Recognition of an aspartate aminotransferase by a helical minibinder

The binder in this study covered a mixed surface on an aspartate aminotransferase from Actinomycetes. Aromatic side chains projected from a target helix, neighbouring loops offered further hydrophobic patches, and charged residues lay around them. The structures were all computed models, so every effect on binding described here is a prediction rather than a measurement.

Target sequence: MRSAKQYLTYVSSGPFQYAVAEALSLPDTYFAAFREDMLAKRDLLAAGLEEAGFQVFRPAGTYFITTDIRPLGAALSKEGDGFAFCRALPERAGVVAIPNAVFYDHREAGAPFVRFAFCKRLDVLTEAVARLKRLAP

Starting binder, 93 residues: GNEEIREDIEWLEEHLAILVRLGRRFAAEGDRRRLRTVLELLQVLATLAEDAAYEAKILQRDPESRRLERELRAIRRRLLAAIGEFAAAYRAQ

A model of the two together, with the target as the first chain:
């Protein structure tokens, strides 16, 4: 069931006016579609992260995925060093993650926490999951 | 790469435009419930813009990547401005 999604990536820039008119006519439908799209992407990436060995935190209502990298051990970086992990990840897997401390004013005690954005096309997220699984033993 | 970041920007701008128009309409109509929903989604977009700007900063080193990062930060400023506008309208009702 992958053909329709991949096909749609080539139509992404249809006339903006049509999308706006539809949303303005049916705002509750637009809100539901937005939430459904975000949840599908979140669920796909969260499942992939769990399969790759991350501890995934699932606070309801968040729009990014926070993980603990410690279950991966020292495979990619010294245990619990999220900055080192995120520095190595692009070269080792071609994936970007963000150390949690970068976005919050809190102590380095949060260093093992890393967050992943999921506002991407599904085919991009699917490839990211595949790459992350190859990091696992 | 830069192509994925350009797609993020297009996605963010499309939704920002929709949410601003809906937010102004719901503010004018006094529809507090839907205005609250607009505020929530604008906050989602602001977080996503910040994440994308960080990704552009750490992945890219060419002049286009730096322009894309600046564009994302500008989009985030526009998102925060819209949040401020609609939060003020929400509190006034």
């Amino acid at each position: 069931m992958r053909s329709a999604k991949q096909y749609l990536t080539y139509v992404s820039s249809g006339p903006f006016q049509y999308a706006v008119a539809e949303a303005l006519s049916l705002p509750d439908t637009y809100f539901a579609a937005f939430r459904e799209d975000m949840l599908a992407k979140r669920d796909l990436l969260a499942a992939g992260l769990e399969e790759a060995g991350f501890q995934v935190f699932r606070p309801a209502g968040t729009y990014f995925i926070t993980t603990d990298i410690r279950p991966l051990g020292a495979a990619l970086s010294k245990e619990g060093d999220g900055f080192a992990f995120c520095r190595a990840l692009p070269e080792r897997a071609g994936v970007v993650a963000i150390p949690n401390a970068v976005f919050y004013d809190h102590r380095e005690a949060g260093a093992p926490f890393v967050r992943f954005a999921f506002c991407k096309r599904l085919d991009v997220l699917t490839e990211a999951v595949a790459r992350l699984k190859r990091l696992a033993p | 790469g830069n192509e994925e970041i350009r797609e993020d920007i297009e996605w963010l701008e499309e939704h920002l435009a929709i949410l601003v128009r809906l937010g102004r309409r719901f503010a004018a109509e006094g529809d507090r419930r839907r205005l609250r929903t607009v505020l929530e989604l604008l906050q989602v977009l602001a977080t996503l813009a910040e994440d994308a700007a960080y990704e552009a900063k750490i992945l890219q080193r060419d002049p286009e990547s730096r322009r894309l990062e600046r564009e994302l930060r500008a989009i985030r400023r526009r998102l925060l401005a819209a949040i401020g506008e609609f939060a003020a309208a929400y509190r006034a009702q």

The binder's first two helices formed the interface, running from the target's Y30, F31 and F34 to its loop residues V96, I98, R115 and K120. Each candidate was made from the best design so far and compared with it. Mutations always refer to the binder.

The first candidate combined W11F and T37L. In the first helix, W11 had rested against target F34, M38 and C119, while T37 in the second met target F31. The design ranked about the same and was set aside. L37 still met F31, and the smaller ring of F11 lost M38, with no apparent net cost.

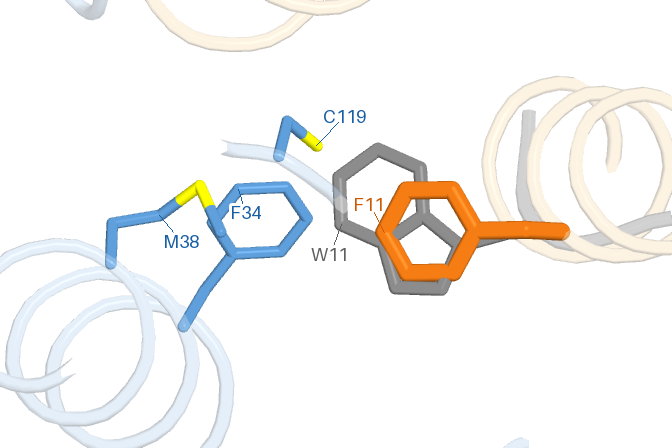
W11F beside target F34, M38 and C119, with the old side chain in gray, the new one in orange and target residues in blue. Throughout, dashed lines are the polar contacts of just the one model drawn; only those that persist from model to model count as bonds in the text.

Next came L41F, L48A and Y54L, all in the second helix. L41 had touched target F31 and F34, L48 target C119, and Y54 target I98 and F103. This candidate ranked better and became the best design so far. F41 added target R35 to its partners, while the smaller A48 and L54 kept theirs. A ring at 41 may suit the aromatic patch, though the gain belonged to the mutations as a group.

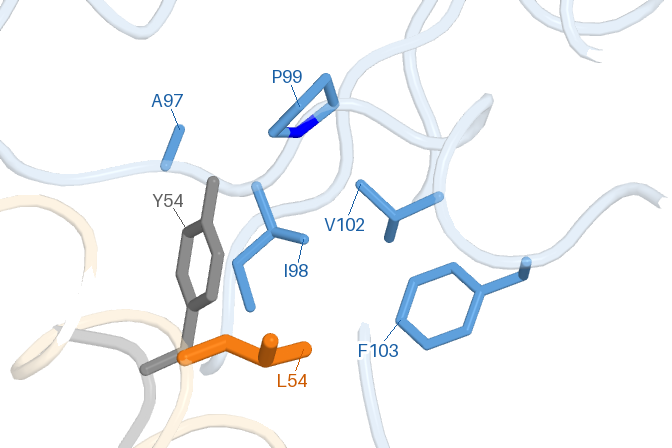
Y54L near target I98, P99 and F103.

E10A, L22F, V44I and E50Q followed. L22 had lain among target L24, P27, Y30 and F31, and V44 against target F34 and Y63; E10 and E50 only grazed the target. The result ranked better, and all four were carried forward. F22 now met target E22, P27 and Y30, I44 kept the valine's partners, and A10 and Q50 made little or no contact. Fuller hydrophobic packing or the removal of two peripheral negative charges could have helped.

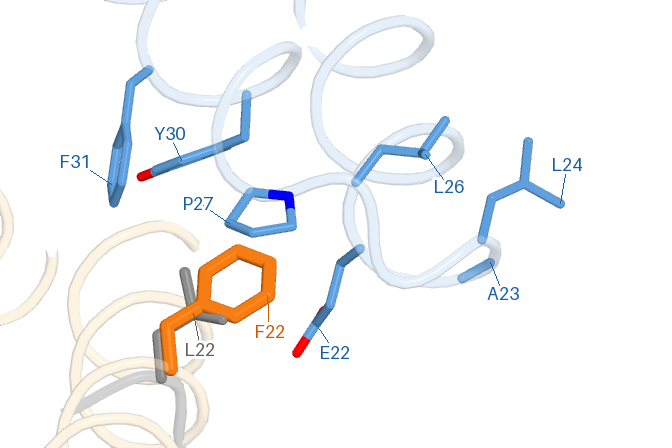
L22F among target E22, P27, Y30 and F31.

Another candidate carried F41Y, I44F and E55R. F41 and I44 had flanked target F34, and E55 had touched target V96 and I98 while forming a salt bridge with K120. It ranked worse. Y41 hydrogen-bonded to the target backbone at F31 and F44 reached M38 and C119, but R55 put a positive charge beside K120. Repulsion may have outweighed the added contacts.

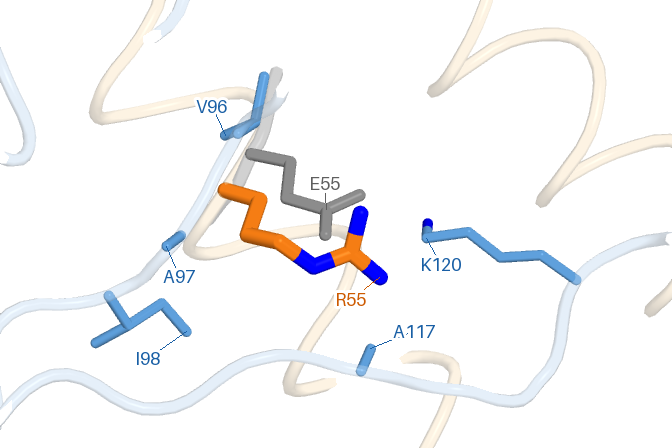
E55R near target V96, I98 and K120.

F22Q, R25K, R34T and L45F were tried together. Binder F22 and R34 had both touched target P27, with R34 also meeting F31 and pairing with D28. R25 had brushed the target, and L45 had lain against its F34. The ranking was far worse. Q22 and T34 kept only faint contact, K25 had none that lasted, and F45 stayed on F34. Loosening around target P27 and F31, including the lost salt bridge, was a possible cause, as was the extra bulk at 45.

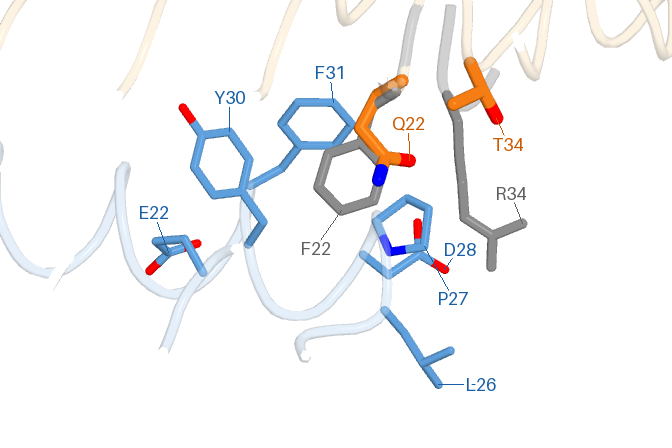
F22Q and R34T around target P27, D28, Y30 and F31.

V38N, F41W and I44L altered residues that had covered target F31, F34 and Y63. This combination ranked worse. N38 still touched F31 and W41 extended to target M38, but L44 and the binder's unchanged L45 both lost F34. The large indole may have displaced its neighbours, and a polar asparagine is a poor chemical match for a phenyl ring.

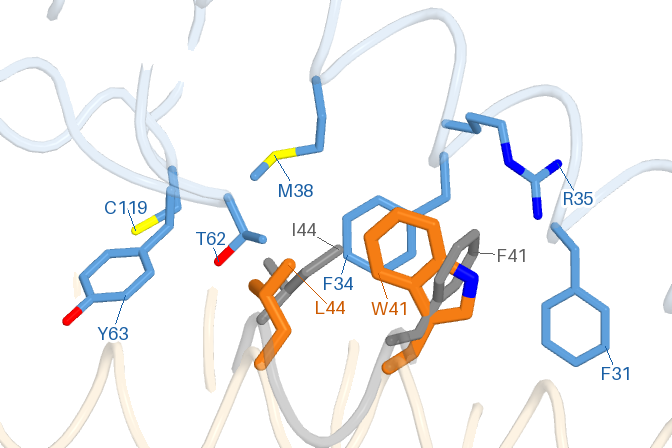
F41W and I44L near target F31, F34, M38 and Y63.

In the next set, V38I, A48G and E55K, the old residues had met target F31, C119 and K120, respectively. Again the candidate ranked worse. I38 kept its contact, G48 hardly reached C119, and K55 replaced the salt bridge with like charges. Either that reversal or a helix-loosening glycine could have been responsible.

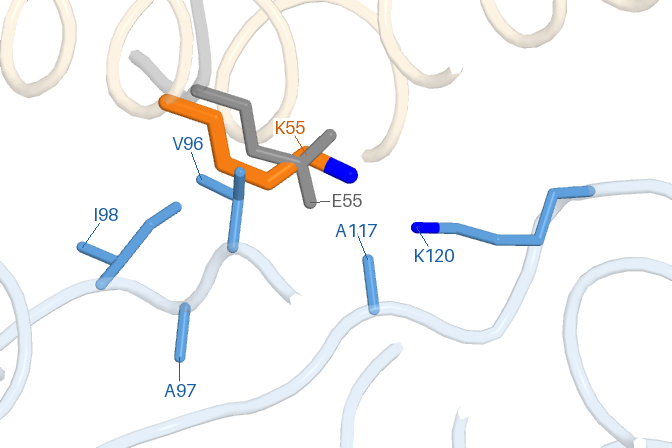
E55K beside target V96, I98 and K120.

H15Q, R21V, R25F and E55R came next. H15 had touched target Y18 and F34 and hydrogen-bonded to Y30. R21 and E55 had paired with target E22 and K120, while R25 was marginal. The ranking was essentially unchanged. Q15 kept the hydrogen bond, but the salt bridges from 21 and 55 vanished, as did those from binder D8 and D51. New contacts appeared elsewhere, with target Y63, C119 and R121, but they did not clearly explain why so much loss was tolerated.

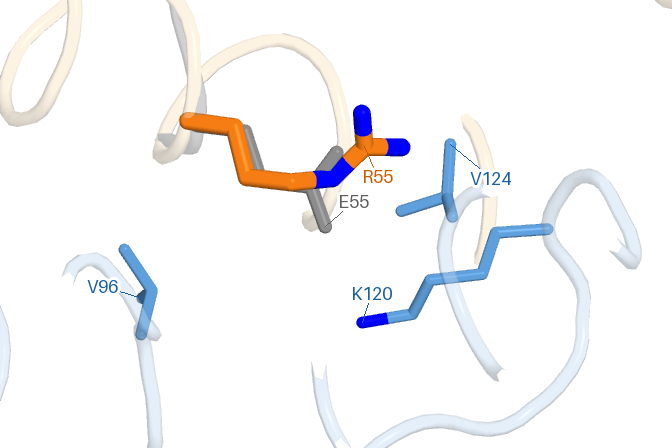
E55R near target V96, K120 and V124, with the old binder laid onto the new pose.

A further candidate joined I18R, D51S, L54Y and I58V. I18 had touched target E22 and Y30, D51 had formed a salt bridge with target R115, and D51, L54 and I58 had all met target I98. It ranked worse. R18 gained a hydrogen bond to the target backbone at L24, but S51 lost R115, Y54 lost F103, and V58 lost I98. Weaker pairing with these loops probably contributed.

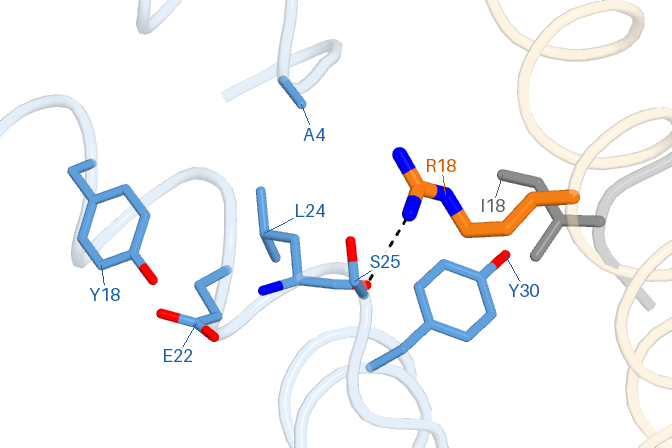
I18R near target E22, L24 and Y30.

Then came R25E, I44G, D51E and R73Y. I44 had touched target F34 and Y63, and D51 target I98 and R115; R25 lay at the rim, and R73 in the third helix had no steady contact. No real change in rank resulted. G44 gave up most of its packing, while E51 preserved the salt bridge and added target F64. Either acid appeared able to serve at 51.

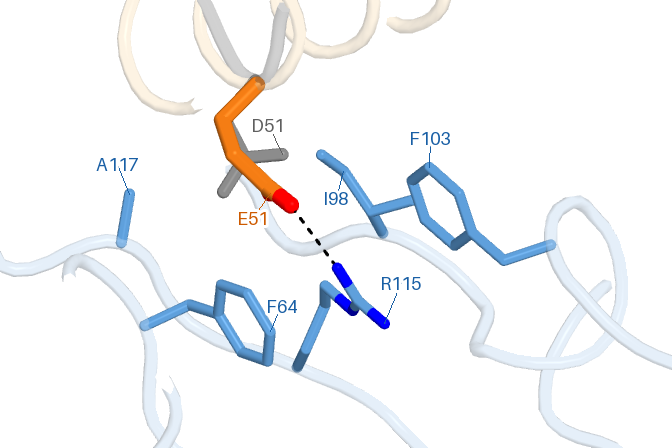
D51E among target F64, I98 and R115.

R25A, D51N and L59F changed the rim arginine, the partner of target R115, and a leucine that had met target P90 and V96. The design ranked worse. N51 kept I98 but lost the salt bridge, suggesting that charge mattered more there than shape. However, F59 also shifted toward target C86 and R87, and binder I58 lost its contacts, so the cause was not isolated.

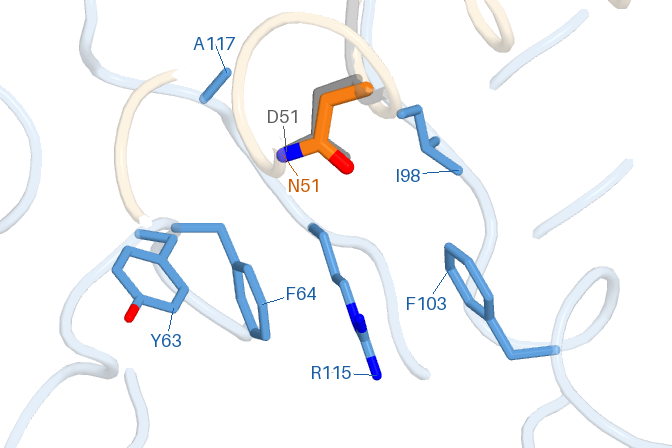
D51N beside target I98 and R115.

E4D, E14D and E55Q were also tested. E4 had skimmed target V124, E14 target P15 and Y18, and E55 had paired with K120. Together they ranked worse. The shorter acids remained marginal, and Q55 kept its hydrophobic contacts but offered K120 only a hydrogen bond. The neutral amide may have been a weaker partner than the carboxylate.

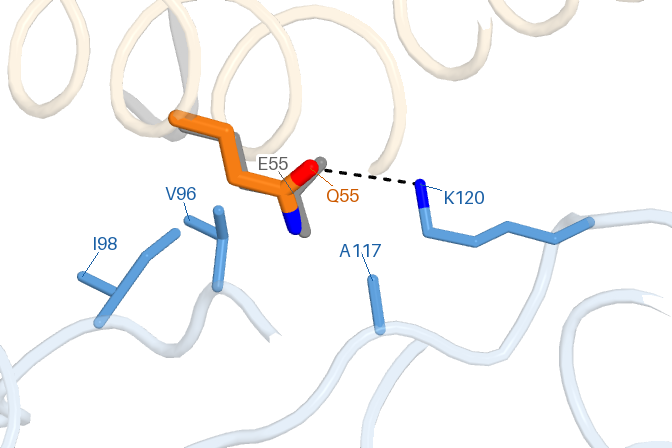
E55Q near target V96, I98 and K120.

E4V and S65T replaced the glutamate that skimmed target V124 and a third-helix serine with no steady contact. The pair ranked better, giving a new best design so far. V4 settled against V124, while T65 made no lasting contact. Matching one hydrophobic side chain with another was the likelier explanation, although an indirect effect of T65 could not be excluded.

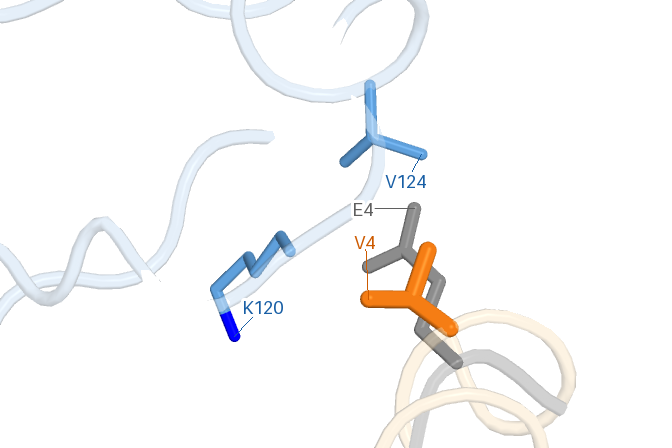
E4V beside target K120 and V124.

E14A and E55R removed glutamates that had touched target P15 and paired with target K120, respectively. This candidate ranked far worse. A14 lost contact, and R55 hydrogen-bonded to target Y63 but again lay close to K120. Binder V4, W11 and R34 each lost a partner as well. Charge reversal probably contributed, though its earlier tolerance showed that the cost depended on the accompanying mutations.

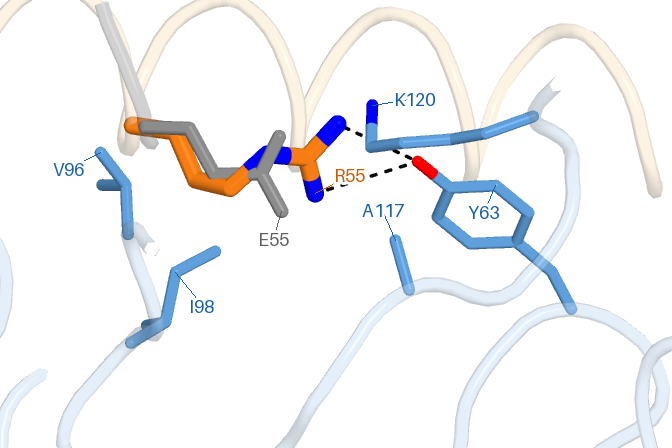
E55R among target Y63, V96, I98 and K120.

T37P, F41Y and I44G returned to residues that had covered target F31, F34 and Y63. The ranking held about level. P37 kept F31, Y41 hydrogen-bonded to its backbone, and G44 made little contact. Position 44 again seemed to tolerate lost bulk, though the contacts did not explain why proline and glycine, both unfavorable in helices, cost so little.

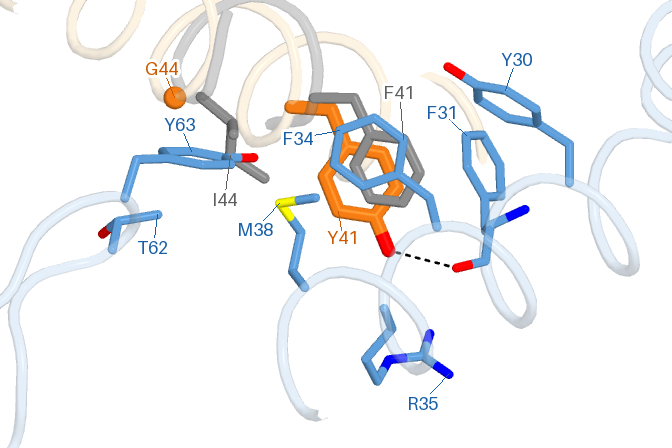
F41Y and I44G near target F31, F34 and Y63.

F22Q, R33A, R34H and L45G replaced a ring that had met target E22, P27 and Y30, two arginines paired with target D28, and a leucine against target F34. The candidate ranked about the same. A33 and G45 lost contact, but H34 hydrogen-bonded to D28. Q22 bonded to the target backbone at A23 and lay against L24, Y30 and F31. These substitute contacts may have compensated, and F22Q alone was unlikely to explain the earlier steep drop.

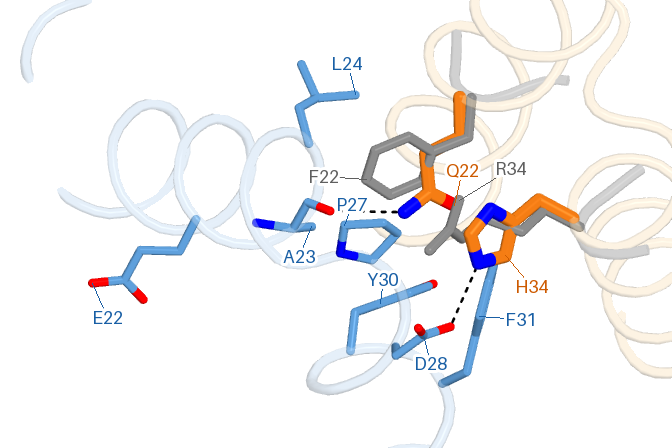
F22Q and R34H around target A23, D28, Y30 and F31.

The best design overall was the one completed by E4V and S65T, which also carried E10A, L22F, L41F, V44I, L48A, E50Q and Y54L. It ranked far better than the start, and its interface was predicted with confidence.

Final binder: GNEVIREDIAWLEEHLAILVRFGRRFAAEGDRRRLRTVLEFLQILATAAQDAALEAKILQRDPETRRLERELRAIRRRLLAAIGEFAAAYRAQ

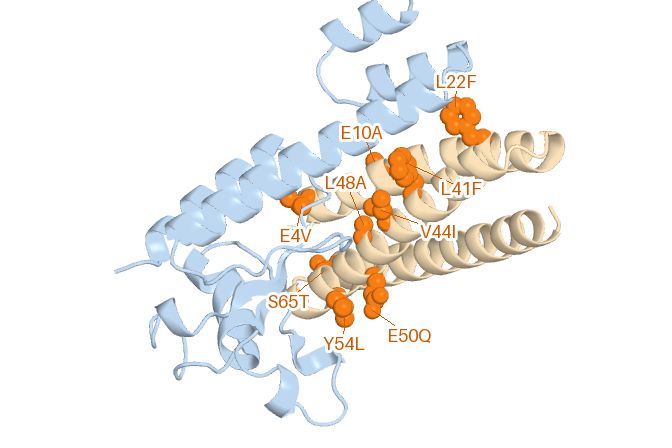
The final complex, with the target in pale blue, the binder in pale orange and side chains that differ from the start as orange spheres.

The predictions favored hydrophobic cover over the target's Y30, F31 and F34, supplied by binder W11, I18, F22, V38 and F41, with a hydrogen bond from position 15 to Y30. They also favored modest nonpolar side chains at binder positions 48, 54 and 58 against target C119, I98 and V96, and probably valine at 4 against V124. Among the charged contacts, the best supported were an acid at 51 for target R115 and glutamate at 55 for K120, with some case for a basic or hydrogen-bonding residue at 34 for D28.

Binder position 25 appeared to contribute little, and 44 and 45 could shrink without a net penalty in the combinations tried. The models argued against neutralizing 51, against neutralizing or reversing the charge at 55 in most settings, and more tentatively against crowding the aromatic patch with tryptophan at 41 or phenylalanine at 44 or 45.